# Nanobody edits against ferrous iron transporter B

The target was ferrous iron transporter B (FeoB) from Campylobacterales, a protein of bacterial iron uptake. The sequence used may represent only one of its domains.

Target sequence: MKKIKIALVGQPNVGKSLLINALCKANMKVGNFSGVTIEKASAKTFYKNYEFEVIDLPGTYSLDGYSEEEKITRHFLNQNDYDVIVNVLDATNLERNLILSAELLSLNKKMLLALNMCDEAKKEGIELDTSILSQEFQSQVVEISAKTKENLELLLQKIIILFESKFIPRSQFYTPLCEKSPEKEDLLYL

The site comprised a helical surface (E153, L154, Q157, K158, I160 and I161), the strand residues Y47 and V141, and the loop residues K48, N49, Q140, T148, E150 and N151. The binder was a nanobody of 116 residues.

Starting design: EVKLVESGGGLVQPGGSLRLSCAASGSNFRIYFMGWYRQTPGKQRDLVADIAYNGDTDYGDSVKGRFTISRDNTKNTVYLQMNSLKPEDTAVYYCYGVTEFGDEYWGQGTQVTVSS

Numbering is sequential along each chain and follows no antibody scheme. Edited residues always belong to the binder. Every structure and outcome below reflects a computed view of the interface, and none was measured in a laboratory.

## Y32->V, A52->S and V98->L

The first variant combined Y32->V in CDR1, A52->S in CDR2 and V98->L in CDR3. The starting design had no reliable placement on the target, so the old residues had no assignable contacts. Modeled together, the edits appeared to enhance binding, and they were carried forward.

V32 now rested on target I161, and L98 lay against target L154, Q157, K158 and I161, while S52 found no stable partner. Aliphatic side chains plausibly suited the helix's nonpolar surface, although no single edit could be credited.

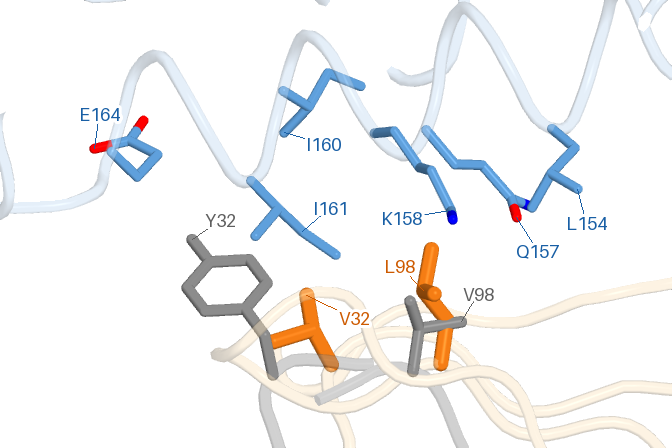
V98->L and Y32->V near target L154, Q157, K158 and I161, with old side chains gray, new ones orange and target residues blue. Here and below, any dashes link polar atoms that lie close in one sampled model; the discussion ignores those that don't recur across predictions.

## V32->I, D58->R and L98->T

Next came V32->I and L98->T, at the positions covering target I161, with D58->R, which replaced an aspartate near the like-charged target E153. With these edits included, the binder was predicted to fall far short of the best design so far.

No convincing complex formed. Arginine might have complemented E153, but the smaller, polar threonine probably covered the helix poorly. The edits could not be separated.

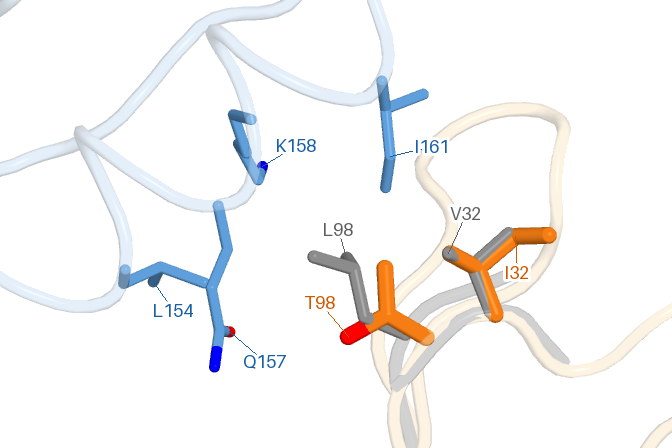
L98->T and V32->I laid onto the earlier pose, near target L154, Q157, K158 and I161.

## Y96->R, G102->V and E104->R

Y96->R, G102->V and E104->R all fell in CDR3. Y96 had touched target L154 and hydrogen-bonded to Q157, G102 had made a backbone hydrogen bond to target K158, and E104 had contacted L154 and formed a salt bridge with K158. Computationally, this variant bound unfavorably compared with the best design so far.

Its placement became uncertain. Bringing positive charge toward K158 while removing the lysine's acidic partner was one likely cause.

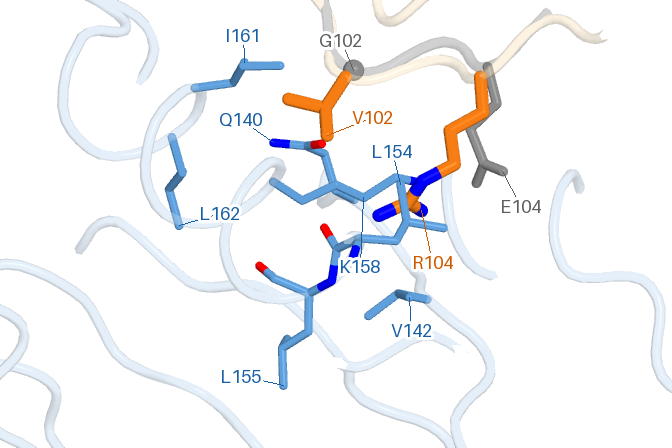
G102->V and E104->R laid onto the earlier pose, near target Q140, L154, K158 and I161.

## I51->D

I51->D replaced a CDR2 isoleucine that only grazed target K48. The predicted verdict on binding was an improvement, and the edit was kept.

D51 made no persistent target contact. Elsewhere, binder D50 lost a hydrogen bond to target Y47, and binder E104 left target L154. These contacts did not explain the gain.

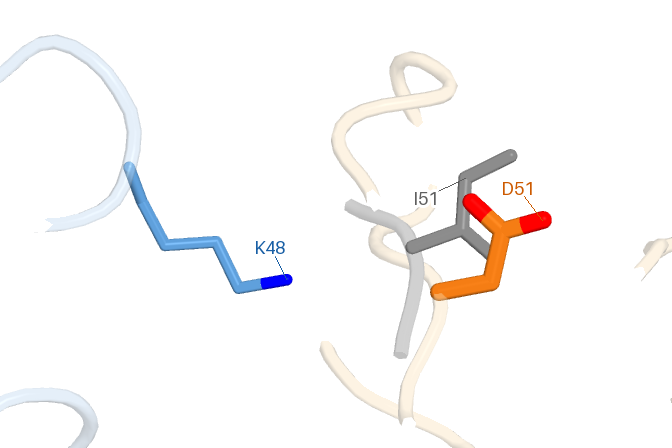
I51->D shown with target K48.

## F33->M, L98->K and E104->D

This variant carried F33->M, L98->K and E104->D. F33, in CDR1, had lain against target K48, Q157, I160 and I161. L98 had covered target Q157, K158 and I161, and E104 had paired with K158. Next to the best design so far, the variant was predicted to bind far worse.

It had no dependable pose. Losing the aromatic ring, placing a lysine beside target K158 and shortening the acid could each have contributed.

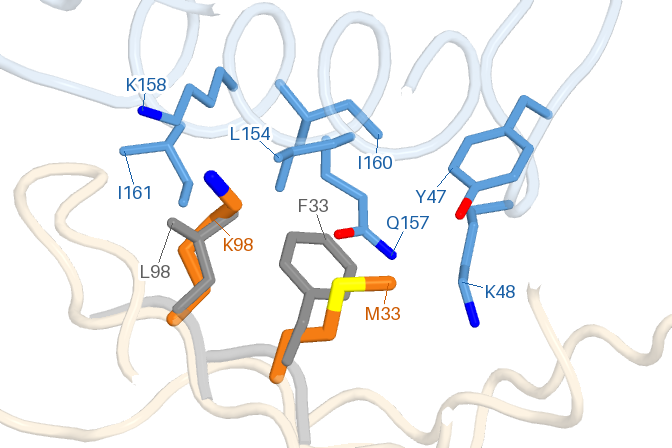
L98->K and F33->M laid onto the earlier pose, near target K48, Q157, K158, I160 and I161.

## F33->H

F33->H alone changed the ring lying between target K48 and the helix residues Q157, I160 and I161. In the model, it appeared to impair binding severely.

The binder no longer settled on the site. Histidine is smaller and more polar than phenylalanine, and was probably a poor partner for the isoleucines.

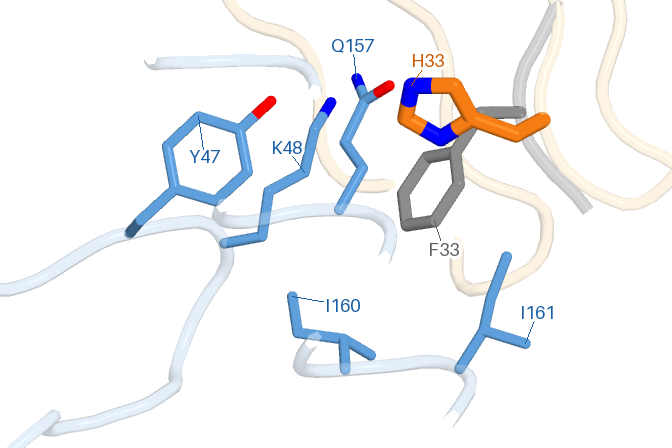
F33->H laid onto the earlier pose, near target K48, Q157, I160 and I161.

## L98->I

L98->I exchanged the leucine on target Q157, K158 and I161 for its isomer. With isoleucine present, the binder was expected to underperform the best design so far by a wide margin.

No reliable pose remained. Because size and hydrophobicity were essentially unchanged, shape was the likely cause: isoleucine branches closer to the backbone and fills space differently.

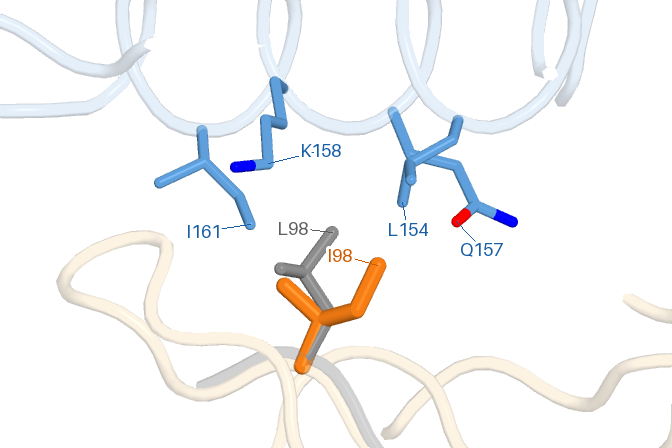
L98->I laid onto the earlier pose, near target L154, Q157, K158 and I161.

## D56->S

D56->S altered a CDR2 residue that hydrogen-bonded to target N49 and made a backbone hydrogen bond to target K48. Computationally, the serine variant compared very unfavorably with the best design so far.

The complex became ill-defined. Serine can form hydrogen bonds, but it probably could not reproduce aspartate's reach and geometry at this target loop.

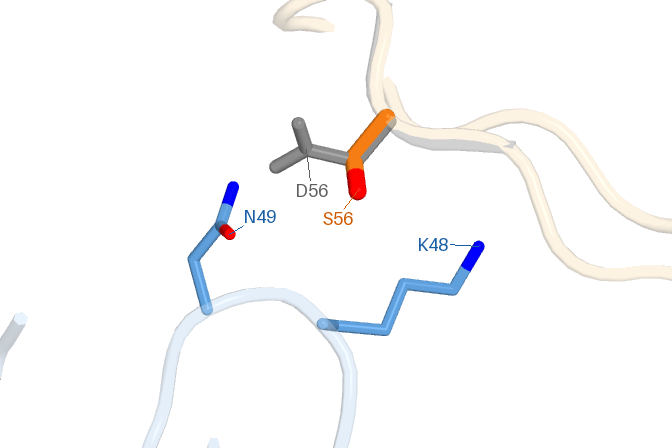
D56->S laid onto the earlier pose, beside target K48 and N49.

## F33->Y

F33->Y added a hydroxyl to the ring contacting target K48, Q157, I160 and I161. The predicted verdict was that binding worsened greatly.

Again the binder could not be placed with confidence. Taken with the histidine result, this suggested a snug, nonpolar setting in which aromatic character alone was insufficient.

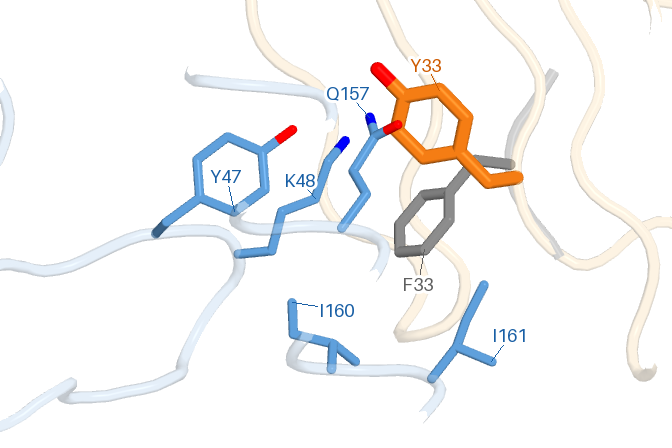
F33->Y laid onto the earlier pose, near target K48, Q157, I160 and I161.

## Y96->F and L98->M

Y96->F removed the hydroxyl from a tyrosine hydrogen-bonded to target Q157, while L98->M replaced the leucine on target Q157, K158 and I161. Beside the best design so far, this variant bound far worse in the prediction.

No credible pose emerged. Given the earlier sensitivity of position 98, the flexible, unbranched methionine was a reasonable suspect, though this pair could not establish that.

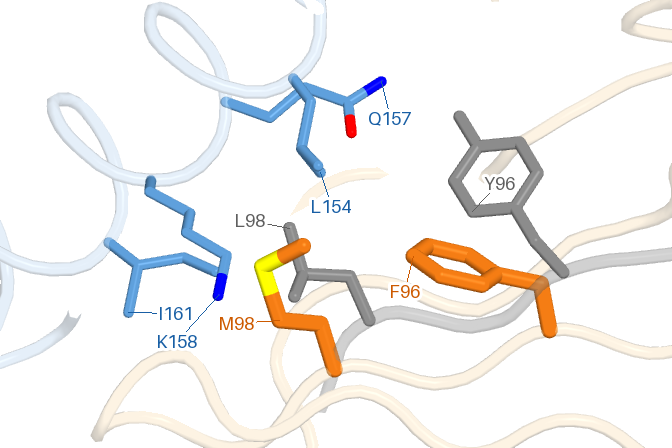
L98->M and Y96->F near target L154, Q157, K158 and I161.

## V32->Y and S52->T

V32->Y restored the original tyrosine where valine had touched target I161, and S52->T enlarged a serine that brushed target K48. As modeled, the pair appeared to impair binding.

Y32 reached both target I160 and I161, whereas T52 had no stable contact. Binder D58 gained a salt bridge with target K48, and binder E104 regained target L154. However, binder Q44 left target E150, binder D50 lost its hydrogen bond to target Q157, and binder D56 lost its backbone bond to K48. The larger residues may have shifted the binder at a net cost.

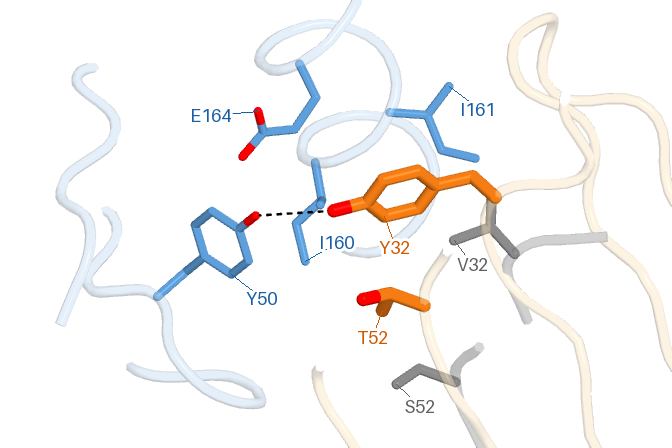
V32->Y and S52->T with target Y50, I160, I161 and E164.

## D56->E, Y96->V and G102->S

D56->E lengthened the acid bonded to target K48 and N49. It came with Y96->V, at the tyrosine bonded to target Q157, and G102->S, at the glycine with a backbone bond to target K158. So long as these edits were included, the binder was predicted to trail the best design so far badly.

The pose was unresolved. Altered geometry at N49, loss of the ring at 96 or reduced loop flexibility at 102 might have been responsible.

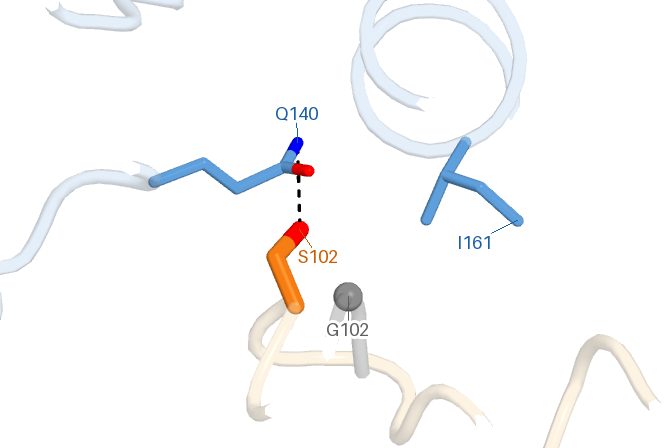
G102->S near target Q140 and I161.

## T57->A

T57->A trimmed a CDR2 threonine in marginal contact with target K48. Computationally, this binder bound favorably compared with the best design so far, and the edit was retained.

A57 touched K48 just as lightly, so the contacts offered no explanation. A smaller side chain may have eased the local conformation beside binder D56.

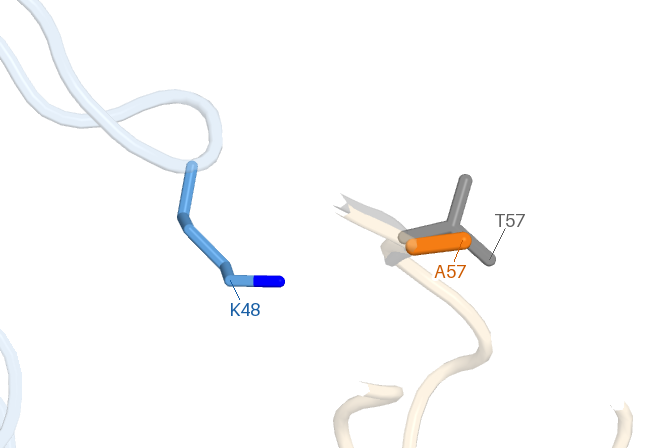
T57->A beside target K48.

## D56->E, Y96->H and G102->Y

D56->E was next combined with Y96->H and G102->Y. D56 had held target K48 and N49, Y96 had bonded to target Q157, and G102 now only skimmed target Q140, K158 and I161. The predicted verdict was much weaker binding.

No trustworthy placement was found. Tyrosine may have been too bulky at 102, but both variants containing D56->E also changed positions 96 and 102, leaving the cause open.

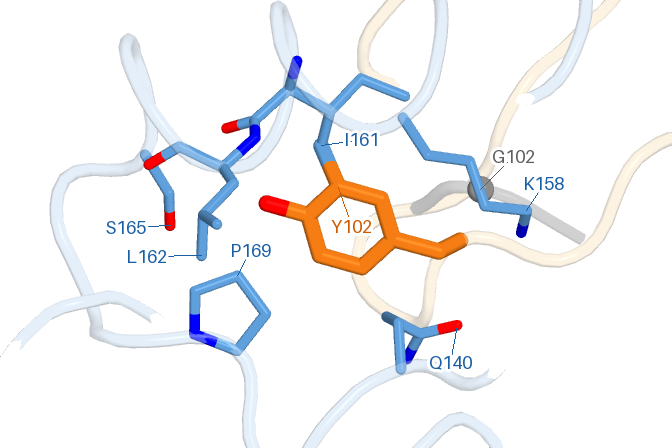
G102->Y near target Q140, K158, I161 and L162.

## Y96->F and F101->V

Y96->F, at the tyrosine bonded to target Q157, was paired with F101->V, at a CDR3 phenylalanine that grazed target Q140 and I161. Next to the best design so far, this variant was predicted to bind better, and both edits were carried forward.

F96 settled against target L154, exchanging a polar contact for a nonpolar one, and V101 only brushed I161. Neither edit was isolated, but the hydroxyl was evidently dispensable here. This strengthened the suspicion that methionine had caused the earlier loss with Y96->F and L98->M.

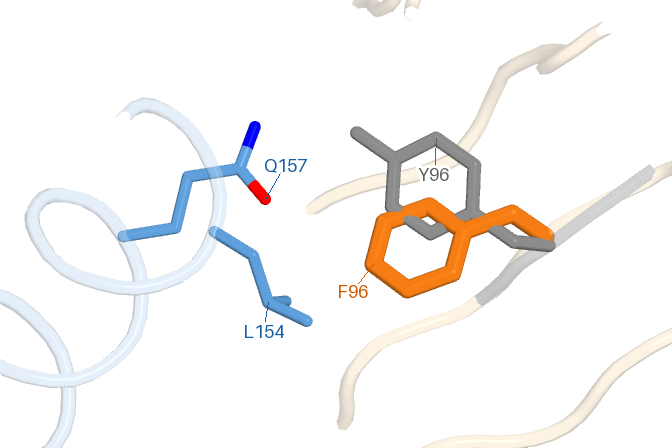
Y96->F beside target L154 and Q157.

## D58->S

D58->S replaced an aspartate in faint contact with target Y47 and K48. In the model, it appeared to leave binding essentially unaffected, and it was not adopted.

S58 hydrogen-bonded to K48, while binder F96 lost contact with target L154. The two changes may have offset each other.

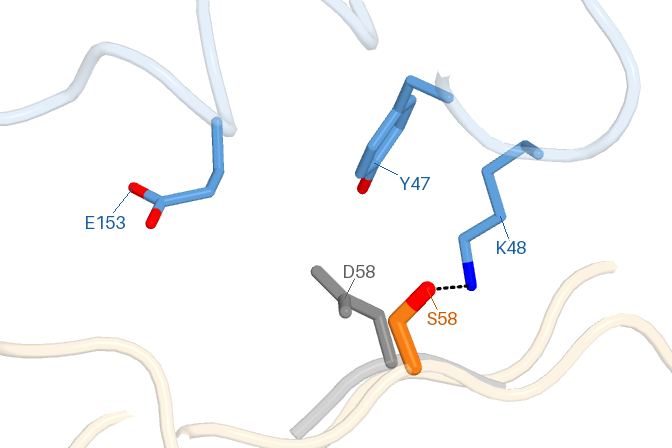
D58->S near target Y47, K48 and E153.

## V32->M and A57->W

V32->M lengthened the side chain on target I161, and A57->W enlarged the one just touching target K48. With both included, the binder was expected to perform far below the best design so far.

It lost its defined pose. Crowding at either position was plausible, and consistent with the earlier variants in which valine and alanine accompanied better predictions.

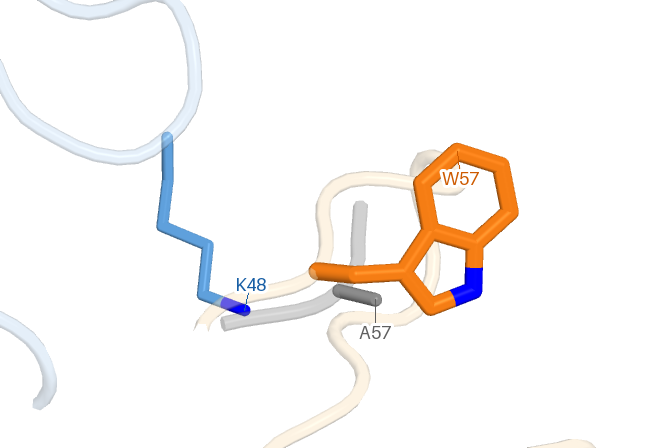
A57->W laid onto the earlier pose, beside target K48.

## The resulting design

The best design overall carried Y32->V, I51->D, A52->S, T57->A, Y96->F, V98->L and F101->V. It was predicted to bind far better than the starting design, with a confidently modeled interface.

Final design: EVKLVESGGGLVQPGGSLRLSCAASGSNFRIVFMGWYRQTPGKQRDLVADDSYNGDADYGDSVKGRFTISRDNTKNTVYLQMNSLKPEDTAVYYCFGLTEVGDEYWGQGTQVTVSS

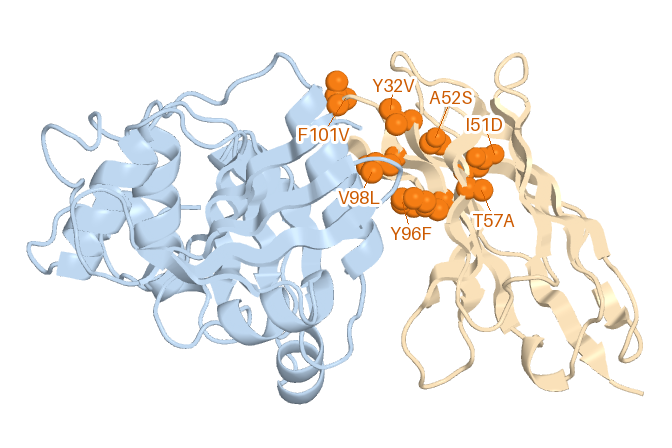
The whole final complex, with the target pale blue, the binder pale orange and side chains that differ from the start as orange spheres.

## What the target wants from a binder

The predictions favored closely fitted nonpolar side chains over the target helix. Binder F33 covered target K48, Q157, I160 and I161, and binder L98 covered target Q157, K158 and I161. Even conservative single edits at these positions were heavily penalized. Binder V32 on target I161 and binder F96 on target L154 extended this patch, although neither was tested alone.

Acidic residues supplied the polar contacts. Binder D56, which serine could not replace, held target K48 and N49. Binder D50 formed a salt bridge with K48 and a hydrogen bond with target Q157, and binder E104 paired with target K158. From the framework, binder Q44 engaged target T148 and E150, and binder L47 rested on target E153. D50, Q44 and L47 were never edited, and E104 changed only in combinations.

At the periphery, the predictions favored aspartate at binder position 51 and alanine at 57, for reasons the contacts did not reveal, and tolerated aspartate or serine at 58. They argued against polar rings at 33, isoleucine at 98 and serine at 56. Less certainly, they also disfavored positive charge facing target K158, bulky residues at binder positions 32 and 57, and replacement of binder G102.